# Shaping a minibinder against a nuclease domain

A phenylalanine stands on one helix of the target, its greasy ring flanked by valine, tyrosine and serine on neighboring turns. The target is a Phage-Barnase-EndoU-ColicinE5/D-RelE like nuclease 2 domain-containing protein from an Anaerolineae bacterium, possibly just one domain of it.

Target sequence: MAKKRKSIVPLTPVQEAFERYSELMPAITDVRGERVEFDLGSYDHLLRYEGRIQYIGWIKETLENPDEIRQHFDKRLPFREIYINTIYVSLDDPTGTPFLVVVDRRIVLNFWTAFVPDAGHLRKARRGKLLWKPKN

Starting minibinder, 74 residues: MTQEDLRELVRIYQEMFRGGIDSEPLRRLGELLKRNPEISEMLYRVFRRHFPEFMARFPDREAFDRSLRSQLEQ

Predicted complex (target, then binder):
Amino acid sequence: MAKKRKSIVPLTPVQEAFERYSELMPAITDVRGERVEFDLGSYDHLLRYEGRIQYIGWIKETLENPDEIRQHFDKRLPFREIYINTIYVSLDDPTGTPFLVVVDRRIVLNFWTAFVPDAGHLRKARRGKLLWKPKN
Amino acid sequence: MTQEDLRELVRIYQEMFRGGIDSEPLRRLGELLKRNPEISEMLYRVFRRHFPEFMARFPDREAFDRSLRSQLEQ
Repeated sequence: MAKKRKSIVPLTPVQEAFERYSELMPAITDVRGERVEFDLGSYDHLLRYEGRIQYIGWIKETLENPDEIRQHFDKRLPFREIYINTIYVSLDDPTGTPFLVVVDRRIVLNFWTAFVPDAGHLRKARRGKLLWKPKN
Repeated sequence: MTQEDLRELVRIYQEMFRGGIDSEPLRRLGELLKRNPEISEMLYRVFRRHFPEFMARFPDREAFDRSLRSQLEQ
């Protein structure tokens, strides 16, 4: 059975970063129907790593259309959940880029961070307890 | 636009979203716009989307810009 085709999500130029982030606030409803909240601390965390600003547009797509959601692999962080996705930046991008969105489960979900994982980190992320996966 | 100005913009936006639009955040926004005039159109789009009741008083971007600039004058 063929998987649903993923949307094309271009990188975000720095001058558009604020506008893209404002679309996330105060919250996004994820694929499970759960509210994921965003705050200034989360944005500051992304700004600390200048390269991560360009991925702001991938956050919404990943919360709404992930490949899977898993509990964090570090047992000391049982409240942390990882959305795992593959993002395509253009029609010329046949392989895609792995992308992770990390949230903390409190009363509601709270956005923590997002980044392009290396292969080792991606393998560890996939070891976590499966919380959600699309039905075939 | 510098990283520090971008952080300040995010901070102002969150203050307005959580506590409403008051003269102090508007003045700081006017200062940012003066330093970064290229963000005018983006600010207008964002504010129209997220603060539509406040923004209804401005017929266009130029009116919004004039209002922000007036926050800096005596």

Every structure and outcome here is a model prediction, and none comes from an experiment. Each trial makes substitutions in the binder and compares the variant with the working design, the best one so far.

## 1. Position 10

We begin with V to T at position 10, in the binder's first helix. The starting design has no reliable placement on the target, so V10 has no known partners.

Given this substitution, the variant is expected to bind about as well as the working design, which we keep. Threonine adds a hydroxyl while preserving valine's shape, and the placement remains uncertain.

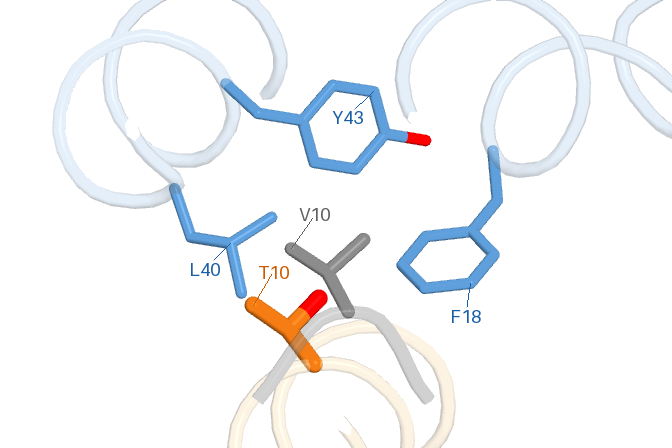
V to T at position 10, with the old side chain gray, the new one orange, and target F18, L40 and Y43 blue. Dashes in these pictures mark polar contacts in a single prediction; only those that persist from model to model count as bonds in the text.

## 2. Positions 9 and 18

Next come L to I at position 9 and R to K at position 18, both in the first helix and without established contacts.

Predicted binding goes down. Both substitutions are chemically conservative, and with the binder still unplaced, no contact explains the decline.

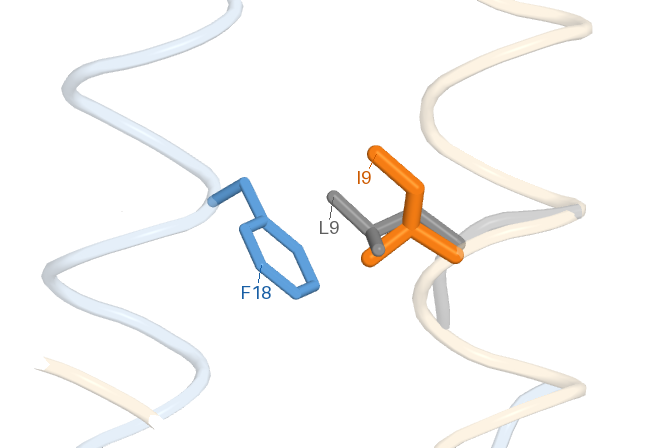
L to I at position 9 near target F18, with the old binder laid onto the new pose.

## 3. Positions 11 and 49

This trial pairs R to I at position 11 with R to H at position 49, in the third helix. Neither arginine has an identifiable partner.

Computed affinity worsens. The binder sheds positive charge, but without a dependable pose we cannot say whether that matters.

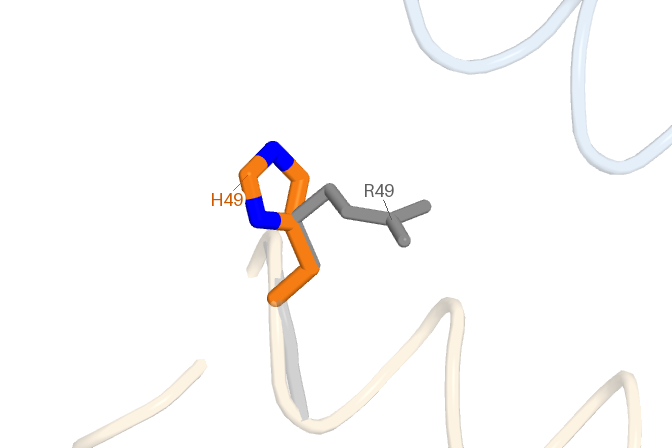
R to H at position 49, with the old binder laid onto the new pose and no target residue close enough to draw.

## 4. Position 6

The substitution is L to A at position 6, early in the first helix, where the leucine's contacts are likewise unknown.

The model suggests that this leaves affinity far higher than before, and the variant becomes the working design. The binder now settles onto the target, with A6 against target Y43. Alanine is small and favors helices, so it plausibly lets this helix approach more closely than leucine does.

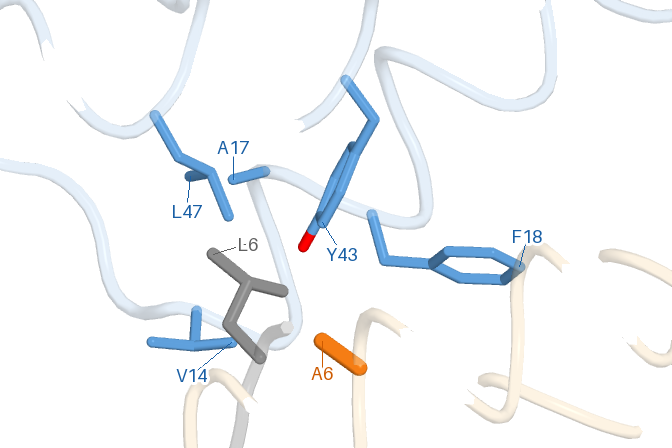
L to A at position 6, among target V14, F18, Y43 and L47.

## 5. Positions 3 and 10

We try Q to I at position 3 and V to M at position 10. Binder Q3 rests on target V14, while V10 sits in a hydrophobic patch formed by target F18, Y21, M25, L40 and Y43.

The variant is expected to fall far short of the working design in binding. Its pose becomes uncertain, and we cannot divide the blame between the substitutions.

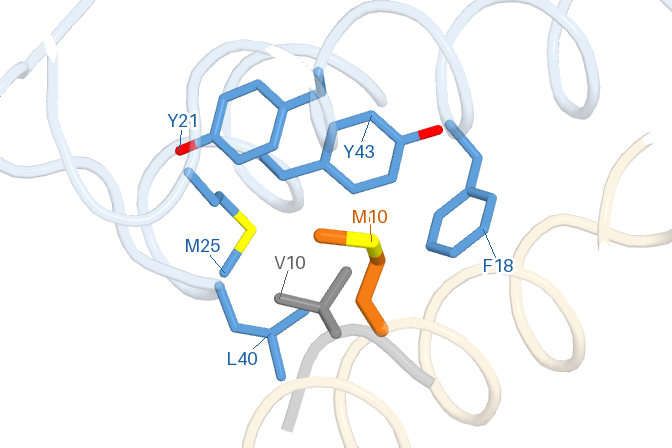
V to M at position 10, facing target F18, Y21, M25, L40 and Y43.

## 6. Position 17

Here we make F to L at position 17, farther along the first helix. The ring lies against M25 and P26 in a target loop.

Predicted binding drops sharply, and the binder loses its defined placement. Aromatic rings fit well against methionine and proline, and this particular design may depend on that broad contact.

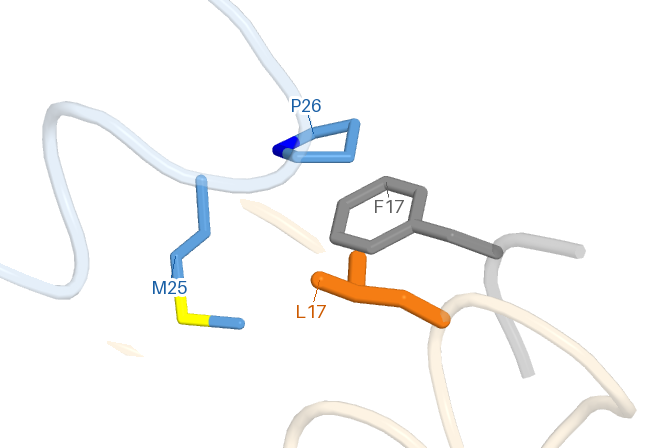
F to L at position 17, beside target M25 and P26.

## 7. Positions 6, 7 and 49

The substitutions are A to N at position 6, R to L at position 7 and R to K at position 49. Binder A6 touches target Y43. R7 lies along target L40 and Y43 and forms a salt bridge with D44, while R49 grazes target E19, S22 and E23.

Modelled affinity worsens. N6 hydrogen-bonds to target Y43 and reaches L47, L7 meets D44 without pairing with its charge, and K49 only brushes E23. Binder M1 and I39 lose target Q15, and binder Q14 loses target D39. The missing salt bridge is one plausible cost.

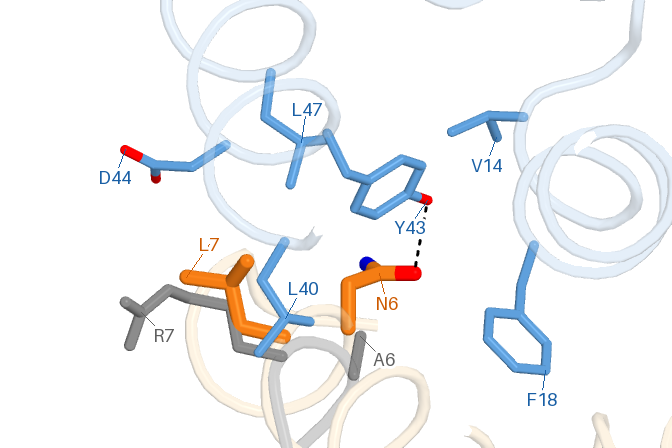
R to L at position 7 and A to N at position 6, near target L40, Y43, D44 and L47.

## 8. Positions 10 and 47

Now V to M at position 10 accompanies F to M at position 47. V10 occupies the target's hydrophobic patch, and F47, in the third helix, makes no lasting target contact.

The model puts affinity far lower than before. M10 keeps valine's partners and M47 stays off the target, but binder R7 loses target L40 and Y43, and binder Y13 loses target M25. F47 might support the binder's own fold, though this trial does not isolate it.

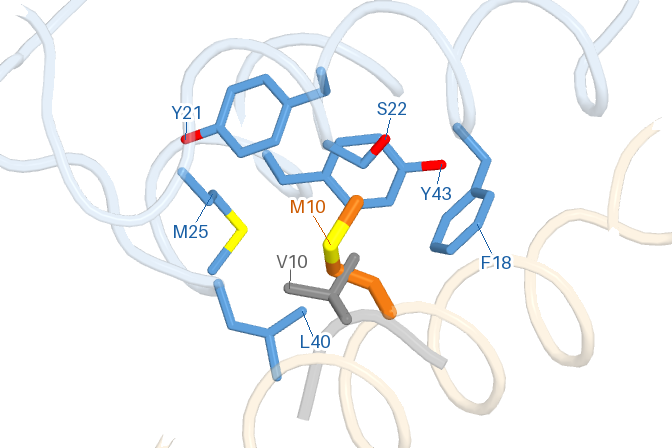
V to M at position 10, surrounded by target F18, Y21, S22, M25, L40 and Y43.

## 9. Positions 10 and 13

This time V to M at position 10 comes with Y to L at position 13. V10 lies in the hydrophobic patch, and Y13, a turn away, leans on target M25.

Given this pair, the variant is expected to surpass the working design in binding, and it takes over. M10 meets the same patch, L13 rests on target S22, and binder Q14 gains a hydrogen bond to the backbone of target L40, although binder R7 loses target Y43. Since M10 also appears in trials 5 and 8, its company evidently matters. Perhaps a smaller neighbor at 13 gives it room.

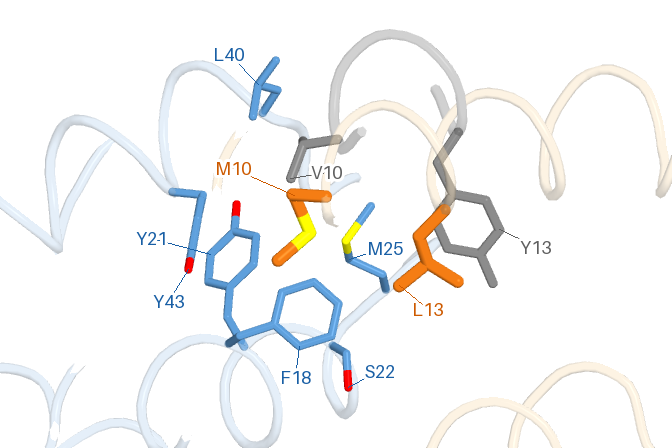
V to M at position 10 and Y to L at position 13, against target F18, Y21, S22, M25, L40 and Y43.

## 10. Positions 3 and 9

We introduce Q to E at position 3 and L to D at position 9. Binder Q3 skims target V14, and L9 lies against target F18.

Predicted binding falls steeply. The new side chains keep those partners, but binder Q14 loses its backbone hydrogen bond. A likely cost is aspartate against an aromatic ring, which offers nothing to replace the water around its charge.

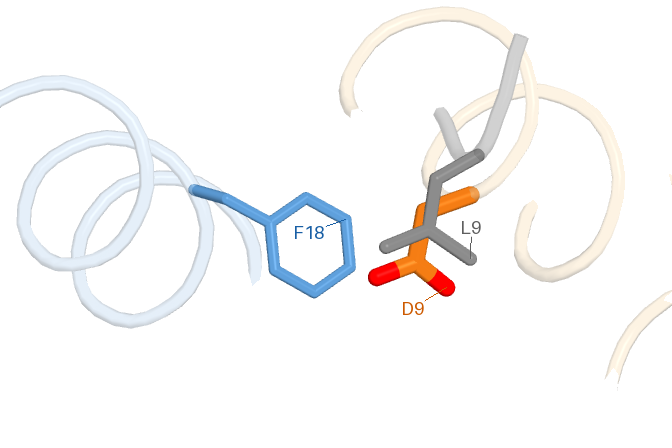
L to D at position 9, beside target F18.

## 11. Position 13

The substitution is L to N at position 13, where leucine covers target S22.

Computed affinity is much worse, and no reliable pose remains. Asparagine is near leucine in size but polar and less suited to helices. This position probably needs nonpolar surface, which both tyrosine and leucine supply.

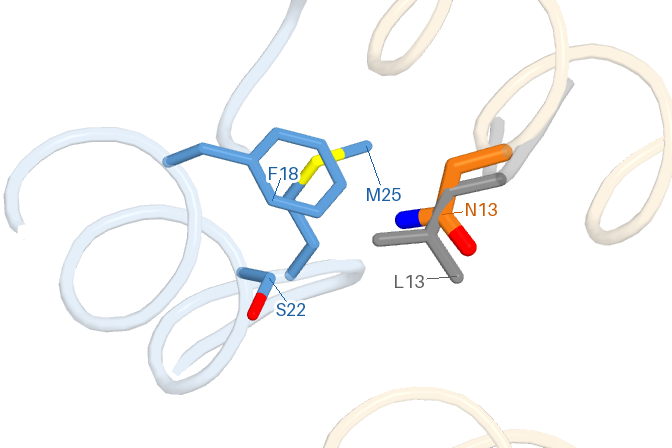
L to N at position 13, near target F18, S22 and M25.

## 12. Positions 10, 12 and 17

We combine M to K at position 10, I to V at position 12 and F to L at position 17. M10 fills the hydrophobic patch, I12 has no persistent target partner, and F17 covers target M25 and P26.

The model suggests far weaker binding. The binder adopts a different pose, with K10 on target F18, S22 and M25, L17 on target F18, and V12 still out of contact. Avoiding a buried lysine charge may drive the rearrangement.

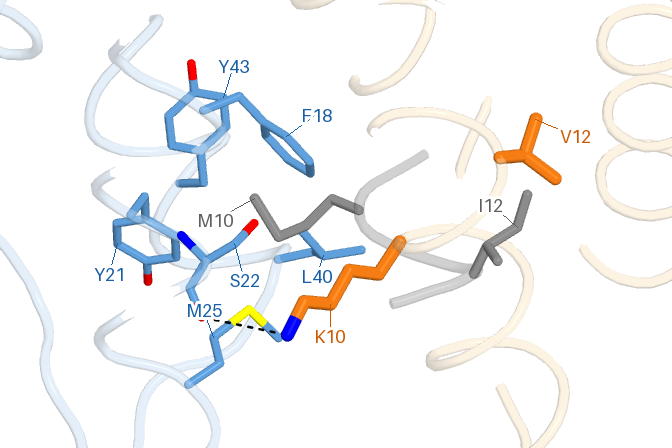
M to K at position 10 and I to V at position 12, with target F18, Y21, S22, M25, L40 and Y43.

## 13. Positions 6, 9 and 41

The substitutions are A to S at position 6, L to D at position 9 and E to Y at position 41. In this working design, A6 lightly touches target V14, F18 and Y43, L9 meets target F18, and E41, in the third helix, contacts target I8.

The variant is expected to bind far less well, and its placement is uncertain. Aspartate at 9 is again a suspect, though the other substitutions may contribute.

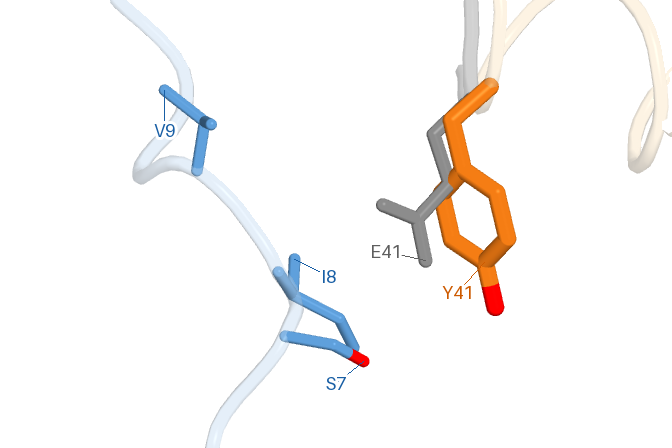
E to Y at position 41 near target S7, I8 and V9, with the variant laid onto the earlier pose.

## 14. Position 14

Next is Q to R at position 14. The glutamine touches target M25 and D39 and hydrogen-bonds to the backbone of target L40.

Predicted binding goes down heavily, and the pose is no longer dependable. Arginine might seem a good partner for D39, but it is longer and can only donate hydrogen bonds, so it probably cannot reproduce glutamine's fit.

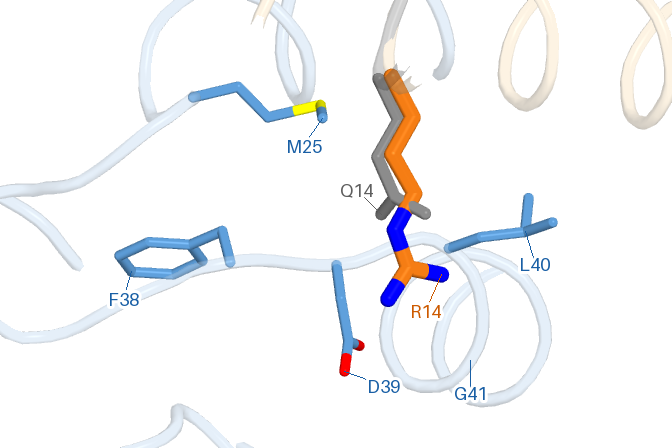
Q to R at position 14 near target M25, D39 and L40, with the variant laid onto the earlier pose.

## 15. Positions 1, 10 and 50

We make M to H at position 1, M to F at position 10 and H to W at position 50. The binder's terminal M1 touches target Q15, M10 occupies the patch, and H50, in the third helix, hydrogen-bonds to the backbone of target S22.

Modelled affinity worsens greatly, and the binder finds no settled position. Bulky, rigid rings may crowd the interface, but no single substitution can be blamed.

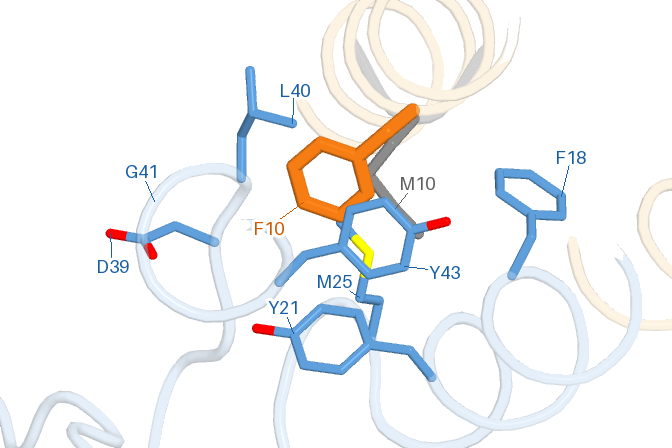
M to F at position 10 among target F18, Y21, M25, L40 and Y43, with the variant laid onto the earlier pose.

## 16. Positions 17, 38 and 48

This trial joins F to L at position 17, E to D at position 38 and R to K at position 48. F17 lies on target M25 and P26. In the third helix, E38 just reaches target Q15, and R48 has no regular target contact.

The model suggests higher affinity, and this becomes the working design. L17 retains target M25, D38 hydrogen-bonds to target Q15, and K48 stays clear, while binder Q14 loses target D39. The shorter acid may meet Q15 at a better distance. Its share is not isolated, but the contrast with trial 6 shows that leucine's fate at 17 depends on the surrounding sequence.

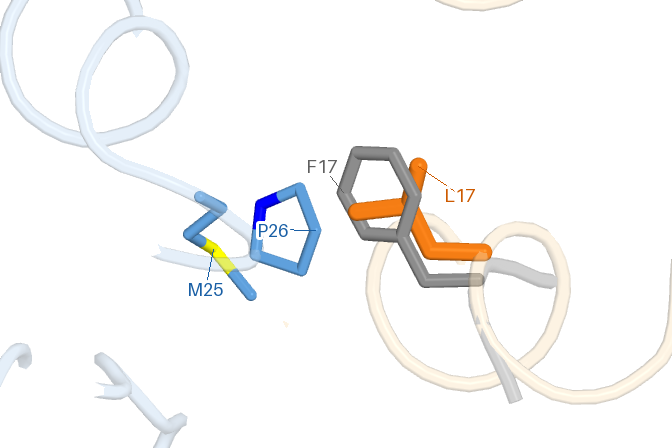
F to L at position 17, next to target M25 and P26.

## 17. Positions 6 and 11

We try A to I at position 6 and R to A at position 11. Binder A6 sits against target Y43, and R11 lies along target L40.

Given these substitutions, binding is expected to fall short of the working design. I6 contacts target V14 and F18 instead, and A11 hardly reaches L40. Binder Q14 regains target D39, while M1 loses target Q15. Added bulk at 6 may shift the helix, and alanine at 11 offers less surface.

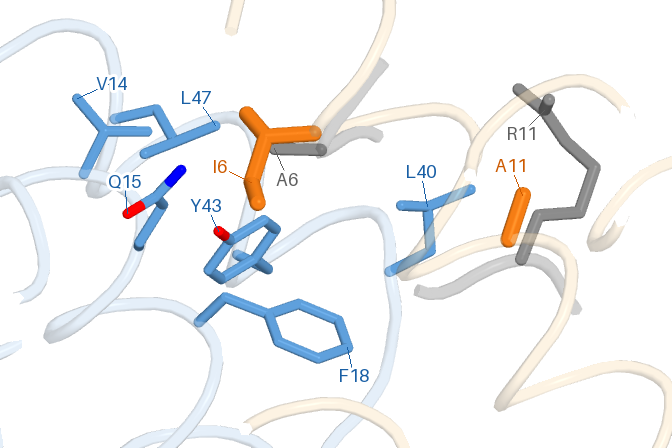
A to I at position 6 and R to A at position 11, near target V14, F18, L40 and Y43.

## 18. Positions 38 and 46

The substitutions are D to H at position 38 and V to Y at position 46, both in the third helix. D38 hydrogen-bonds to target Q15, and V46 presses against target F18.

Predicted binding declines sharply, with no trustworthy pose. Tyrosine may be too large beside F18, histidine may disrupt the hydrogen bond, or both.

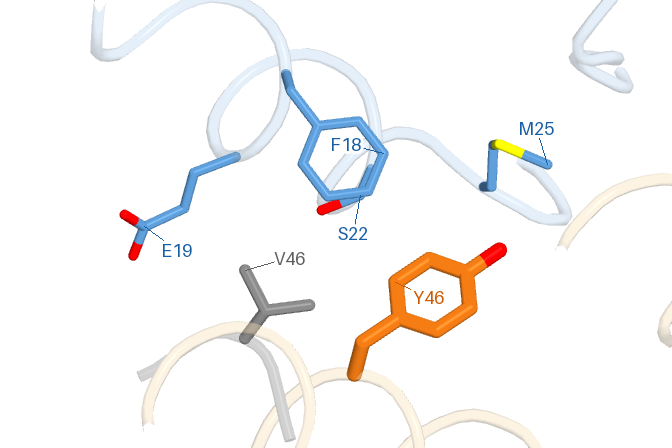
V to Y at position 46, near target F18, E19, S22 and M25.

## 19. Positions 9, 14 and 49

Here we make L to A at position 9, Q to A at position 14 and R to W at position 49. L9 contacts target F18, Q14 touches target M25 and bonds to the L40 backbone, and R49 lies against target E23.

Computed affinity is far worse, and the placement is unresolved. The alanines remove nonpolar surface and a hydrogen-bonding group, while tryptophan removes a positive charge beside an acid. Any of these could contribute.

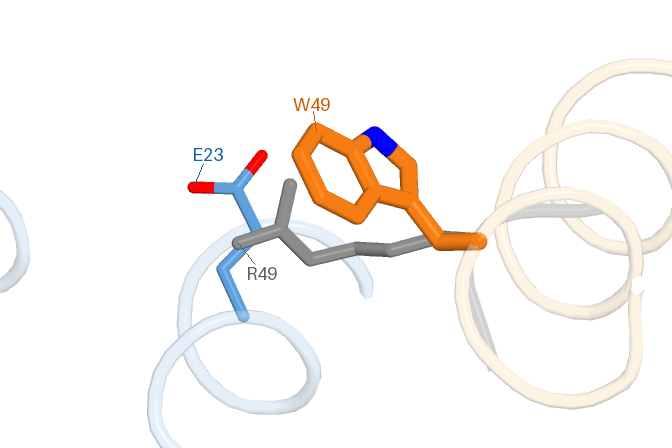
R to W at position 49 beside target E23, with the variant laid onto the earlier pose.

## The resulting design and what the target wants

The best design comes from trial 16 and carries A6, M10, L13, L17, D38 and K48 as its substitutions. It is predicted to bind far better than the start, with a confidently modelled interface.

Final sequence: MTQEDARELMRILQEMLRGGIDSEPLRRLGELLKRNPDISEMLYRVFKRHFPEFMARFPDREAFDRSLRSQLEQ

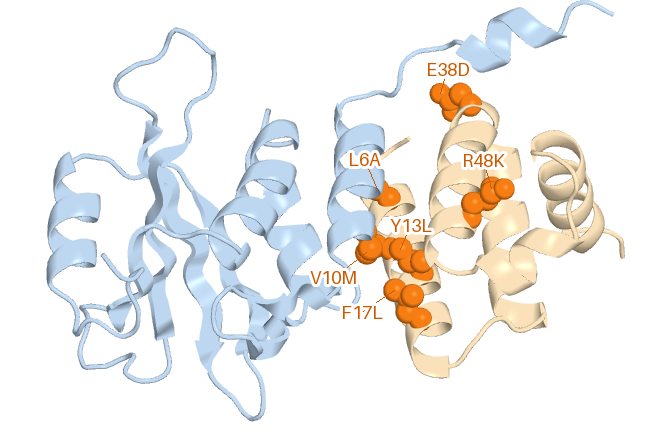
The whole final complex, with the target pale blue, the binder pale orange and the side chains that differ from the start as orange spheres.

The predictions favor a nonpolar center built around target F18, which binder L9, M10, M42 and V46 surround. Position 10 suits an uncharged, nonaromatic side chain that also reaches target Y21, M25, L40 and Y43. Position 6 favors alanine against target Y43, and position 13 needs nonpolar surface over target S22. Position 17 covers target M25, with phenylalanine or leucine depending on context.

Around that center, the predictions favor well-matched polar groups. Binder R7 and R45 form salt bridges with target D44 and E19, D38 hydrogen-bonds to target Q15, and Q14 and H50 bond to the target backbone at L40 and S22. Of these positions, only 14 is tested alone.

The clearest things to avoid are leucine at 6, asparagine at 13 and arginine at 14. Combined substitutions also caution against charge at 9 or 10, large rings at 10, 46, 49 or 50, and replacing the binder's F47.